Interviewer: What surface does this minibinder cover? Its target is a WXG100 family type VII secretion protein from Bacillaceae.

Target sequence: MGINVHAAHSQANKISHYASTLRDVQQHLVRARGNLNNGWQAEEMLYVNQAIEQMSRDMAALASKLEGISSDVRSAANDINREEEAKAEREAKAKAEAEAKAKKAHDKK

Starting binder: MPSSDRKERLAEALGRLVRQILRILRRNGFDDPDLLALLKQMFERAMRKVFKAVYPDPDELERAVDRYMKRIFDA

Designer: Two binder helices and their connecting loop cover a largely hydrophobic helical face, from target Tyr18 at one end, past His28 and Met55, to Glu44 and Tyr47 at the other. Every structure and binding effect here is computed, not measured. Each step edits the best binder so far, the parent.

Interviewer: What does Leu10Phe/Leu39Phe do?

Designer: Binder Leu10 touches target Glu44 and Val48, and Leu39 touches target Leu22 and Met59. Predicted binding is much weaker. Phe10 adds target Tyr47, but Phe39 loses Leu22, and binder Gln20 leaves target His28. The bulkier rings may shift the helices.

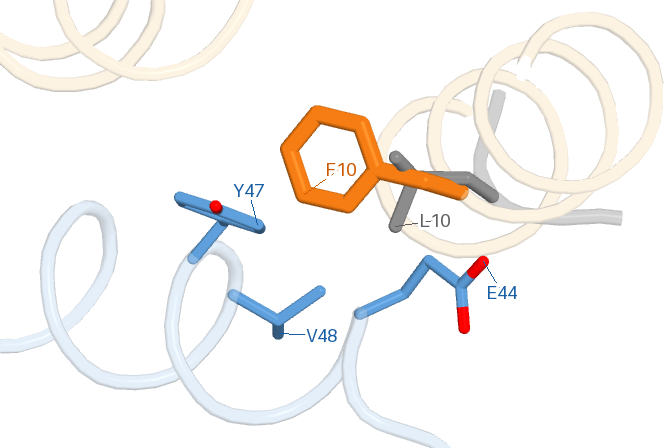
Leu10Phe, with the old side chain gray, the new one orange, and target Glu44, Tyr47 and Val48 blue. Only one of the repeated predictions is pictured each time, with dashes for its possible hydrogen bonds; the description keeps to bonds found in a majority of the models.

Interviewer: And Gln20His/Asp32Gln/Leu38Val?

Designer: Gln20 hydrogen-bonds to target His28, while Asp32 and Leu38 rest on target Tyr18 and Leu62. Predicted binding is sharply reduced. All three contacts fade, and binder Leu39 loses its partners, suggesting a general loosening.

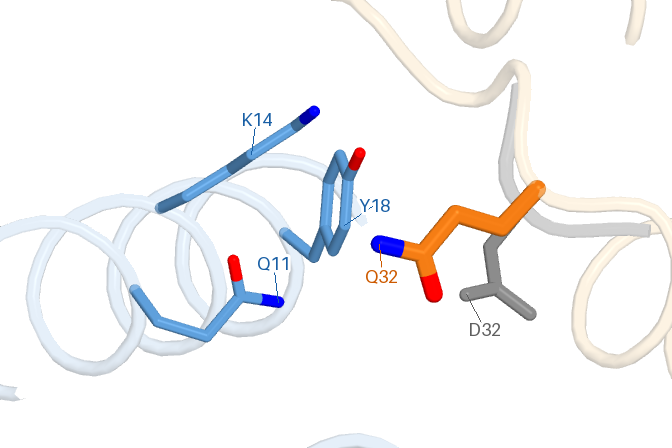
Asp32Gln beside target Gln11, Lys14 and Tyr18.

Interviewer: What about Phe30Leu/Asp31Ala, in the loop?

Designer: Phe30 lies against target Tyr18, Thr21 and Leu22, and Asp31 hydrogen-bonds to that tyrosine. By the model, this variant is far less likely to bind. It cannot be placed reliably, perhaps because the ring and hydrogen bond together anchor the loop.

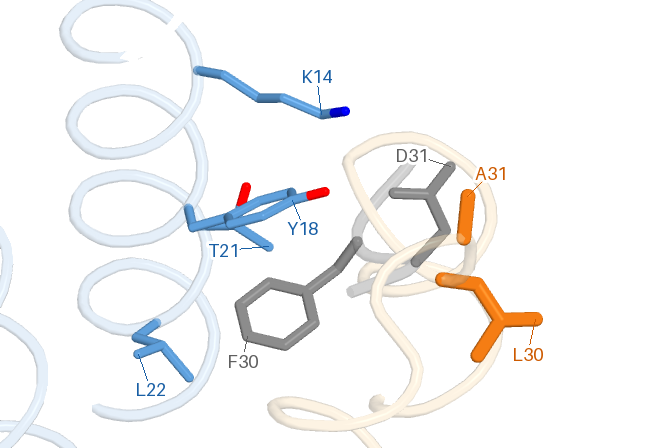
Phe30Leu/Asp31Ala near target Tyr18, Thr21 and Leu22.

Interviewer: How does Leu17Val/Ile21Asp fare?

Designer: In the first helix, Leu17 meets target Leu29 and Ile52, and Ile21 meets target Val25 and Leu29. Predicted binding is improved, making this the parent. Val17 touches target Ala32, while Asp21 keeps the isoleucine's partners and takes over the hydrogen bond to target His28 from binder Gln20. That polar pairing may help, though neither edit is tested alone.

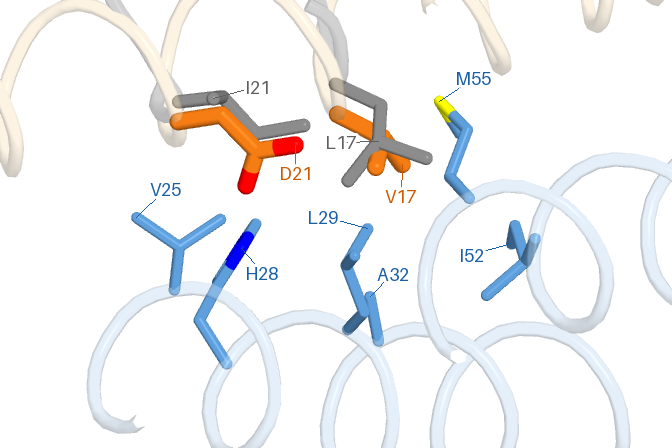
Leu17Val/Ile21Asp among target Val25, His28, Leu29, Ala32 and Ile52.

Interviewer: What comes of Arg6Gln/Ala53His?

Designer: Arg6 forms a salt bridge with target Glu44, and Ala53 touches target Tyr47. Predicted binding is essentially unchanged, so the parent stays. Both replacements keep their neighbours but the bridge goes, suggesting that it contributes little.

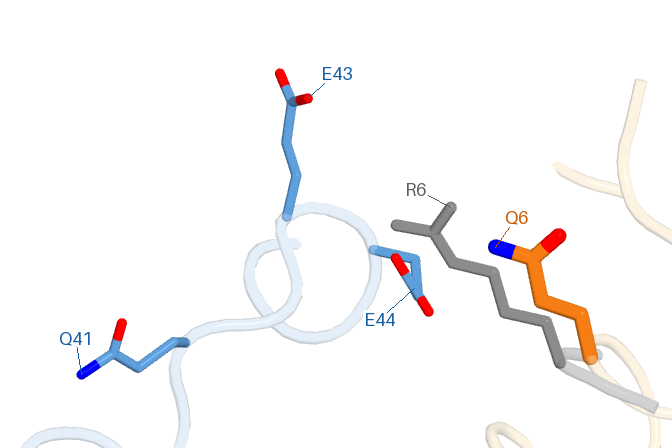
Arg6Gln near target Gln41, Glu43 and Glu44.

Interviewer: And Leu35Phe/Ala46Arg, in the second helix?

Designer: Leu35 contacts target Tyr18 and Leu66, and Ala46 faces target Met55. The pair is expected to reduce affinity greatly, and no dependable complex emerges. A long, charged arginine may fit poorly against methionine, or the phenylalanine may crowd its site.

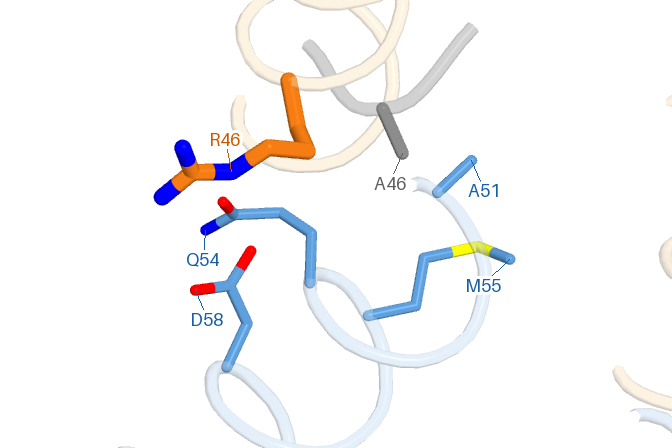
Ala46Arg overlaid on the parent's pose, with target Ala51, Gln54, Met55 and Asp58.

Interviewer: What happens with Ala13Leu/Asp21Glu/Lys49Met?

Designer: Ala13 grazes target Leu36 and Trp40, Asp21 bonds to target His28, and Lys49 brushes target Gln54. Predicted binding is weaker. Leu13 and Met49 pack more fully and Glu21 keeps the bond, but binder Val17 and Leu39 lose target Ala32 and Leu22. Longer side chains may disturb the fit elsewhere.

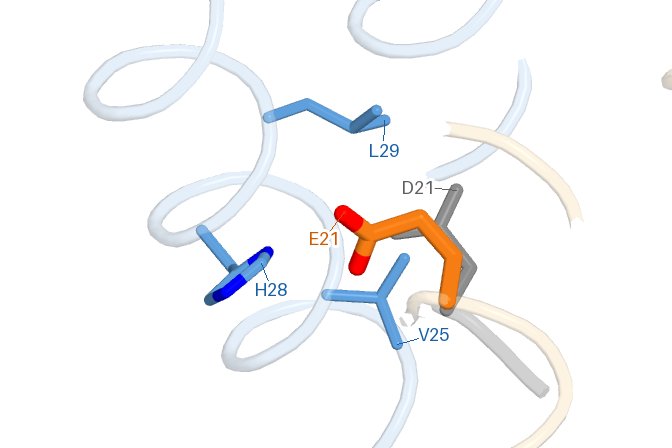
Asp21Glu with target Val25, His28 and Leu29.

Interviewer: How about Arg6Gln/Val17Ile/Lys49Met?

Designer: The old residues meet target Glu44, Ala32 and, faintly, Gln54. Predicted binding holds level, and the parent is kept. Gln6 hydrogen-bonds to target Glu44, Ile17 adds target Ile52, and Met49 lies along target Gln50 and Gln54. The extra packing apparently brings no net benefit.

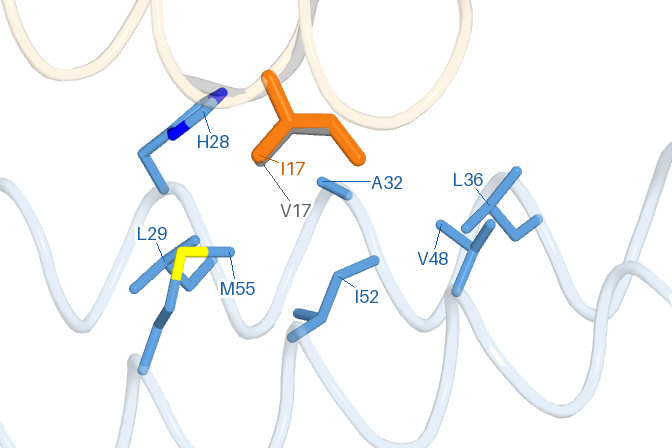
Val17Ile among target Leu29, Ala32 and Ile52.

Interviewer: What does Arg45His/Ala46Phe do?

Designer: Arg45 makes a salt bridge with target Asp58, and Ala46 sits against target Met55. Predicted binding is reduced. Phe46 reaches target Ala51, Ile52 and Met55, while His45 has no stable partner. Either the lost bridge or the ring's bulk could be responsible.

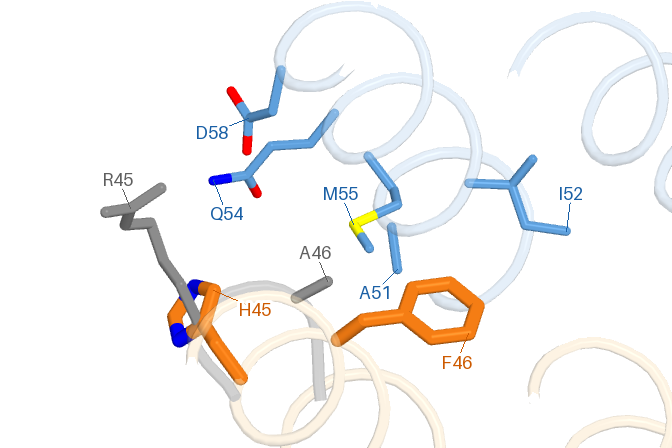
Arg45His/Ala46Phe beside target Ala51, Ile52, Met55 and Asp58.

Interviewer: And Gly29Pro/Met42Lys?

Designer: Gly29 skims target Tyr18, and Met42 rests on target Asp58 and Met59. The model finds binding far less likely and gives no trustworthy arrangement. Proline may distort the loop, and lysine may bring charge into a partly greasy site.

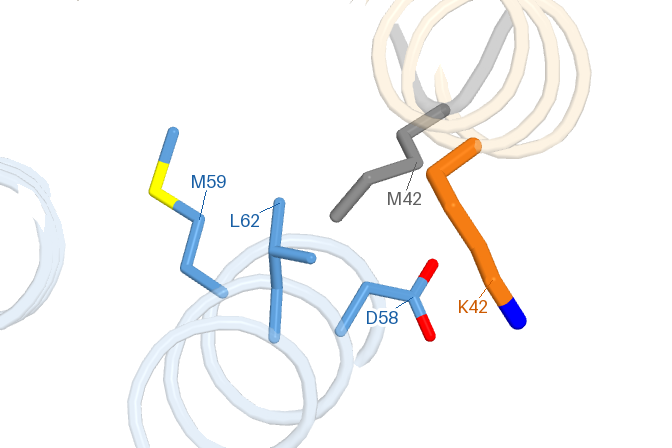
Met42Lys near target Asp58, Met59 and Leu62.

Interviewer: Where does Arg9Gly/Phe30Met/Leu38Glu lead?

Designer: Arg9 touches target Trp40, Phe30 the patch around target Tyr18, and Leu38 target Leu62. Predicted binding is about the same, leaving the parent in place. Gly9 loses contact, Met30 retains target Tyr18 and Leu22, and Glu38 still reaches target Leu62. Methionine seems to replace much of the ring's packing here.

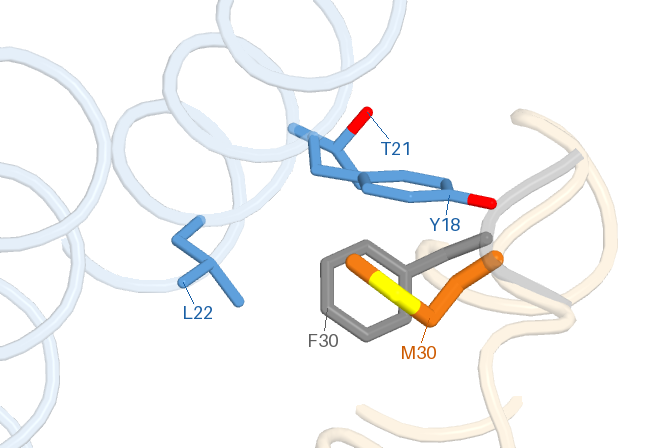
Phe30Met with target Tyr18, Thr21 and Leu22.

Interviewer: What about Pro2Phe/Leu10Met/Ala13Val?

Designer: Pro2 has no lasting contact, Leu10 touches target Trp40, Glu44 and Val48, and Ala13 just reaches target Leu36 and Trp40. This step is expected to enhance affinity and gives the new parent. Phe2 settles on target Glu43, Glu44 and Tyr47. Met10 spans target Glu44, Met45, Tyr47 and Val48, and Val13 meets target Met45 and Val48. Together they probably cover this end more fully with nonpolar side chains.

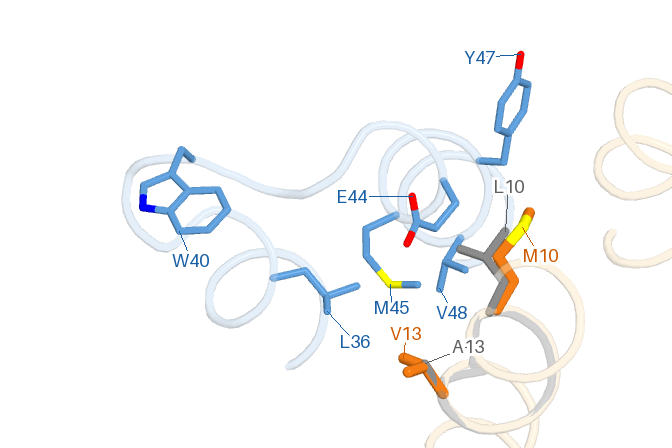
Leu10Met/Ala13Val among target Trp40, Glu44, Met45, Tyr47 and Val48.

Interviewer: How does Arg6Gln/Ala11Val/Arg45Lys compare?

Designer: Arg6 pairs with target Glu44, Ala11 has no regular partner, and Arg45 now only brushes target Gln54. Predicted binding hardly moves, so the edits are dropped. Gln6 hydrogen-bonds to target Glu44, Val11 stays off the interface, and Lys45 bridges to target Asp58. These polar contacts look interchangeable.

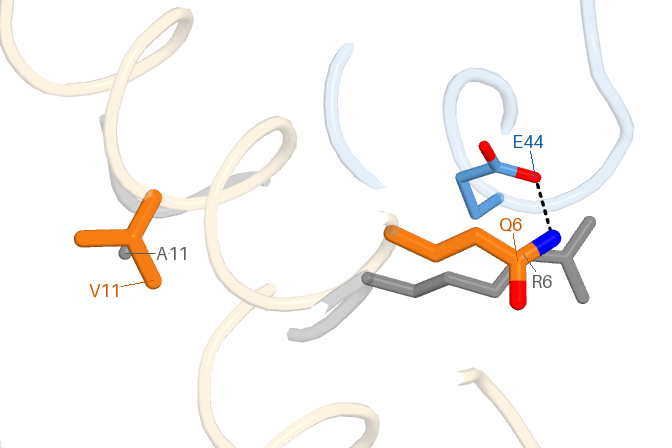
Arg6Gln/Ala11Val shown with target Glu44.

Interviewer: And Leu25Met/Phe30Met?

Designer: Leu25 contacts target Val25, and Phe30 still covers target Tyr18, Thr21 and Leu22. This variant is less likely to bind, by the model. Both methionines keep those partners, but binder Asp31 loses its bond to target Tyr18, and binder Leu35 leaves target Leu66. Since Phe30Met is tolerated in an earlier step, Leu25Met or the different context may be the cause.

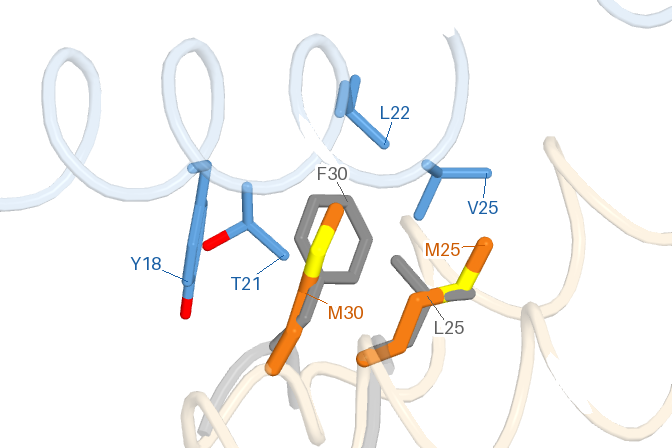
Leu25Met/Phe30Met beside target Tyr18, Thr21, Leu22 and Val25.

Interviewer: What follows from Val18Ala/Ala53Gly?

Designer: Binder Val18 touches target Met55, and Ala53 touches target Tyr47. Predicted binding weakens. The first contact disappears and the second becomes marginal, so trimming probably costs useful packing. Glycine may also destabilize the helix.

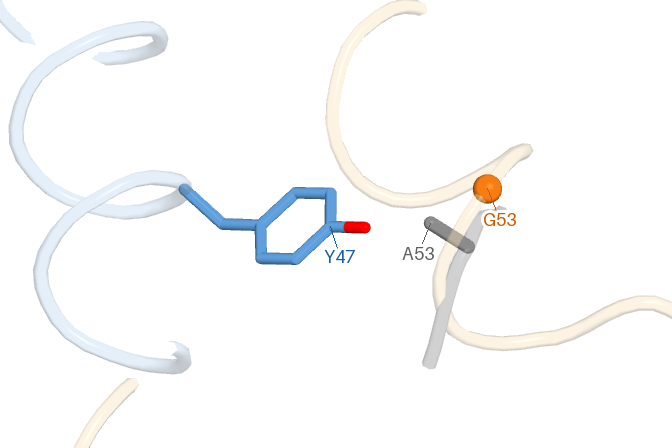
Ala53Gly next to target Tyr47.

Interviewer: What about Arg6Gln/Arg45Lys on its own?

Designer: Again, Arg6 pairs with target Glu44 and Arg45 grazes target Gln54. Predicted binding is effectively unchanged, and the parent remains. The glutamine's hydrogen bond and the lysine's bridge to target Asp58 both recur, suggesting that Ala11Val hides no benefit in the earlier combination.

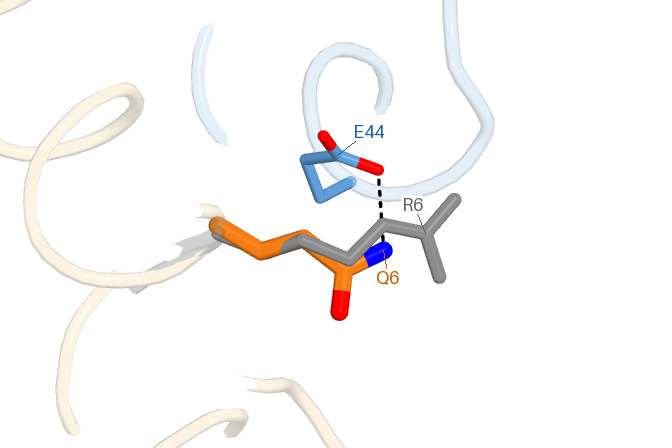
Arg6Gln beside target Glu44.

Interviewer: And Arg9Gln/Met10Gln/Leu35Tyr?

Designer: Arg9 rests on target Met45, Met10 on target Glu44, Met45, Tyr47 and Val48, and Leu35 on target Tyr18 and Leu66. Predicted binding is far weaker. Gln10 bonds to the backbone of target Glu44 but loses Met45 and Tyr47. Binder Gln9 and Phe2 disengage, and Tyr35 loses target Leu66. Added polarity probably undermines packing at both ends.

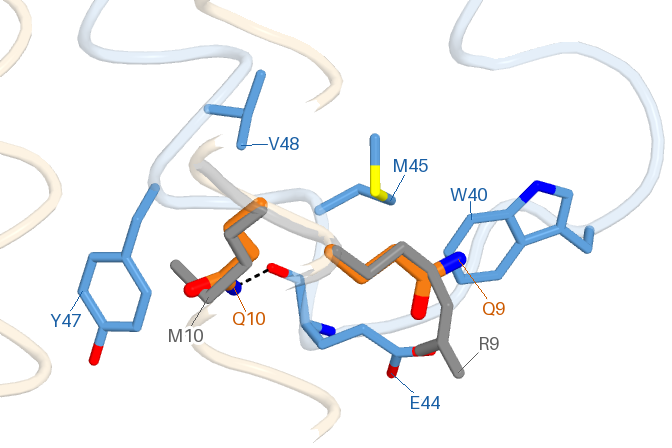
Arg9Gln/Met10Gln among target Trp40, Glu44, Met45, Tyr47 and Val48.

Interviewer: Which design is best overall?

Designer: The one combining Leu17Val/Ile21Asp with Pro2Phe/Leu10Met/Ala13Val. Its predicted binding is much stronger than the starting binder's, and its interface is modelled with confidence.

Final binder: MFSSDRKERMAEVLGRVVRQDLRILRRNGFDDPDLLALLKQMFERAMRKVFKAVYPDPDELERAVDRYMKRIFDA

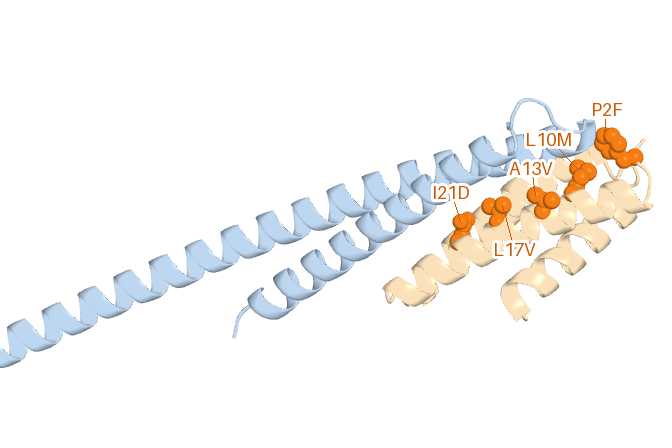
The final complex, with the target pale blue, the binder pale orange and the edited side chains as orange spheres.

Interviewer: What does this target want from a binder?

Designer: The predictions favor nonpolar coverage around target Met45, Tyr47 and Val48, supplied jointly by an aromatic Phe2, a flexible Met10 and a compact Val13. In the middle, they favor binder Val17 together with Asp21, a short hydrogen-bond partner for target His28, and binder Val18 and a small Ala46 against target Met55. Around target Tyr18, they favor hydrophobic binder Phe30 and Leu35, plus the hydrogen bond from Asp31. The salt bridge at binder position 6 appears optional.

Because the edits come in groups, the warnings are inferences: the predictions disfavor larger rings at binder positions 35 and 39, bulk at 46, polar groups at 10 and 42, proline at 29, and trimming at 18 and 53. Added contacts alone do not ensure stronger predicted binding, especially when existing ones loosen.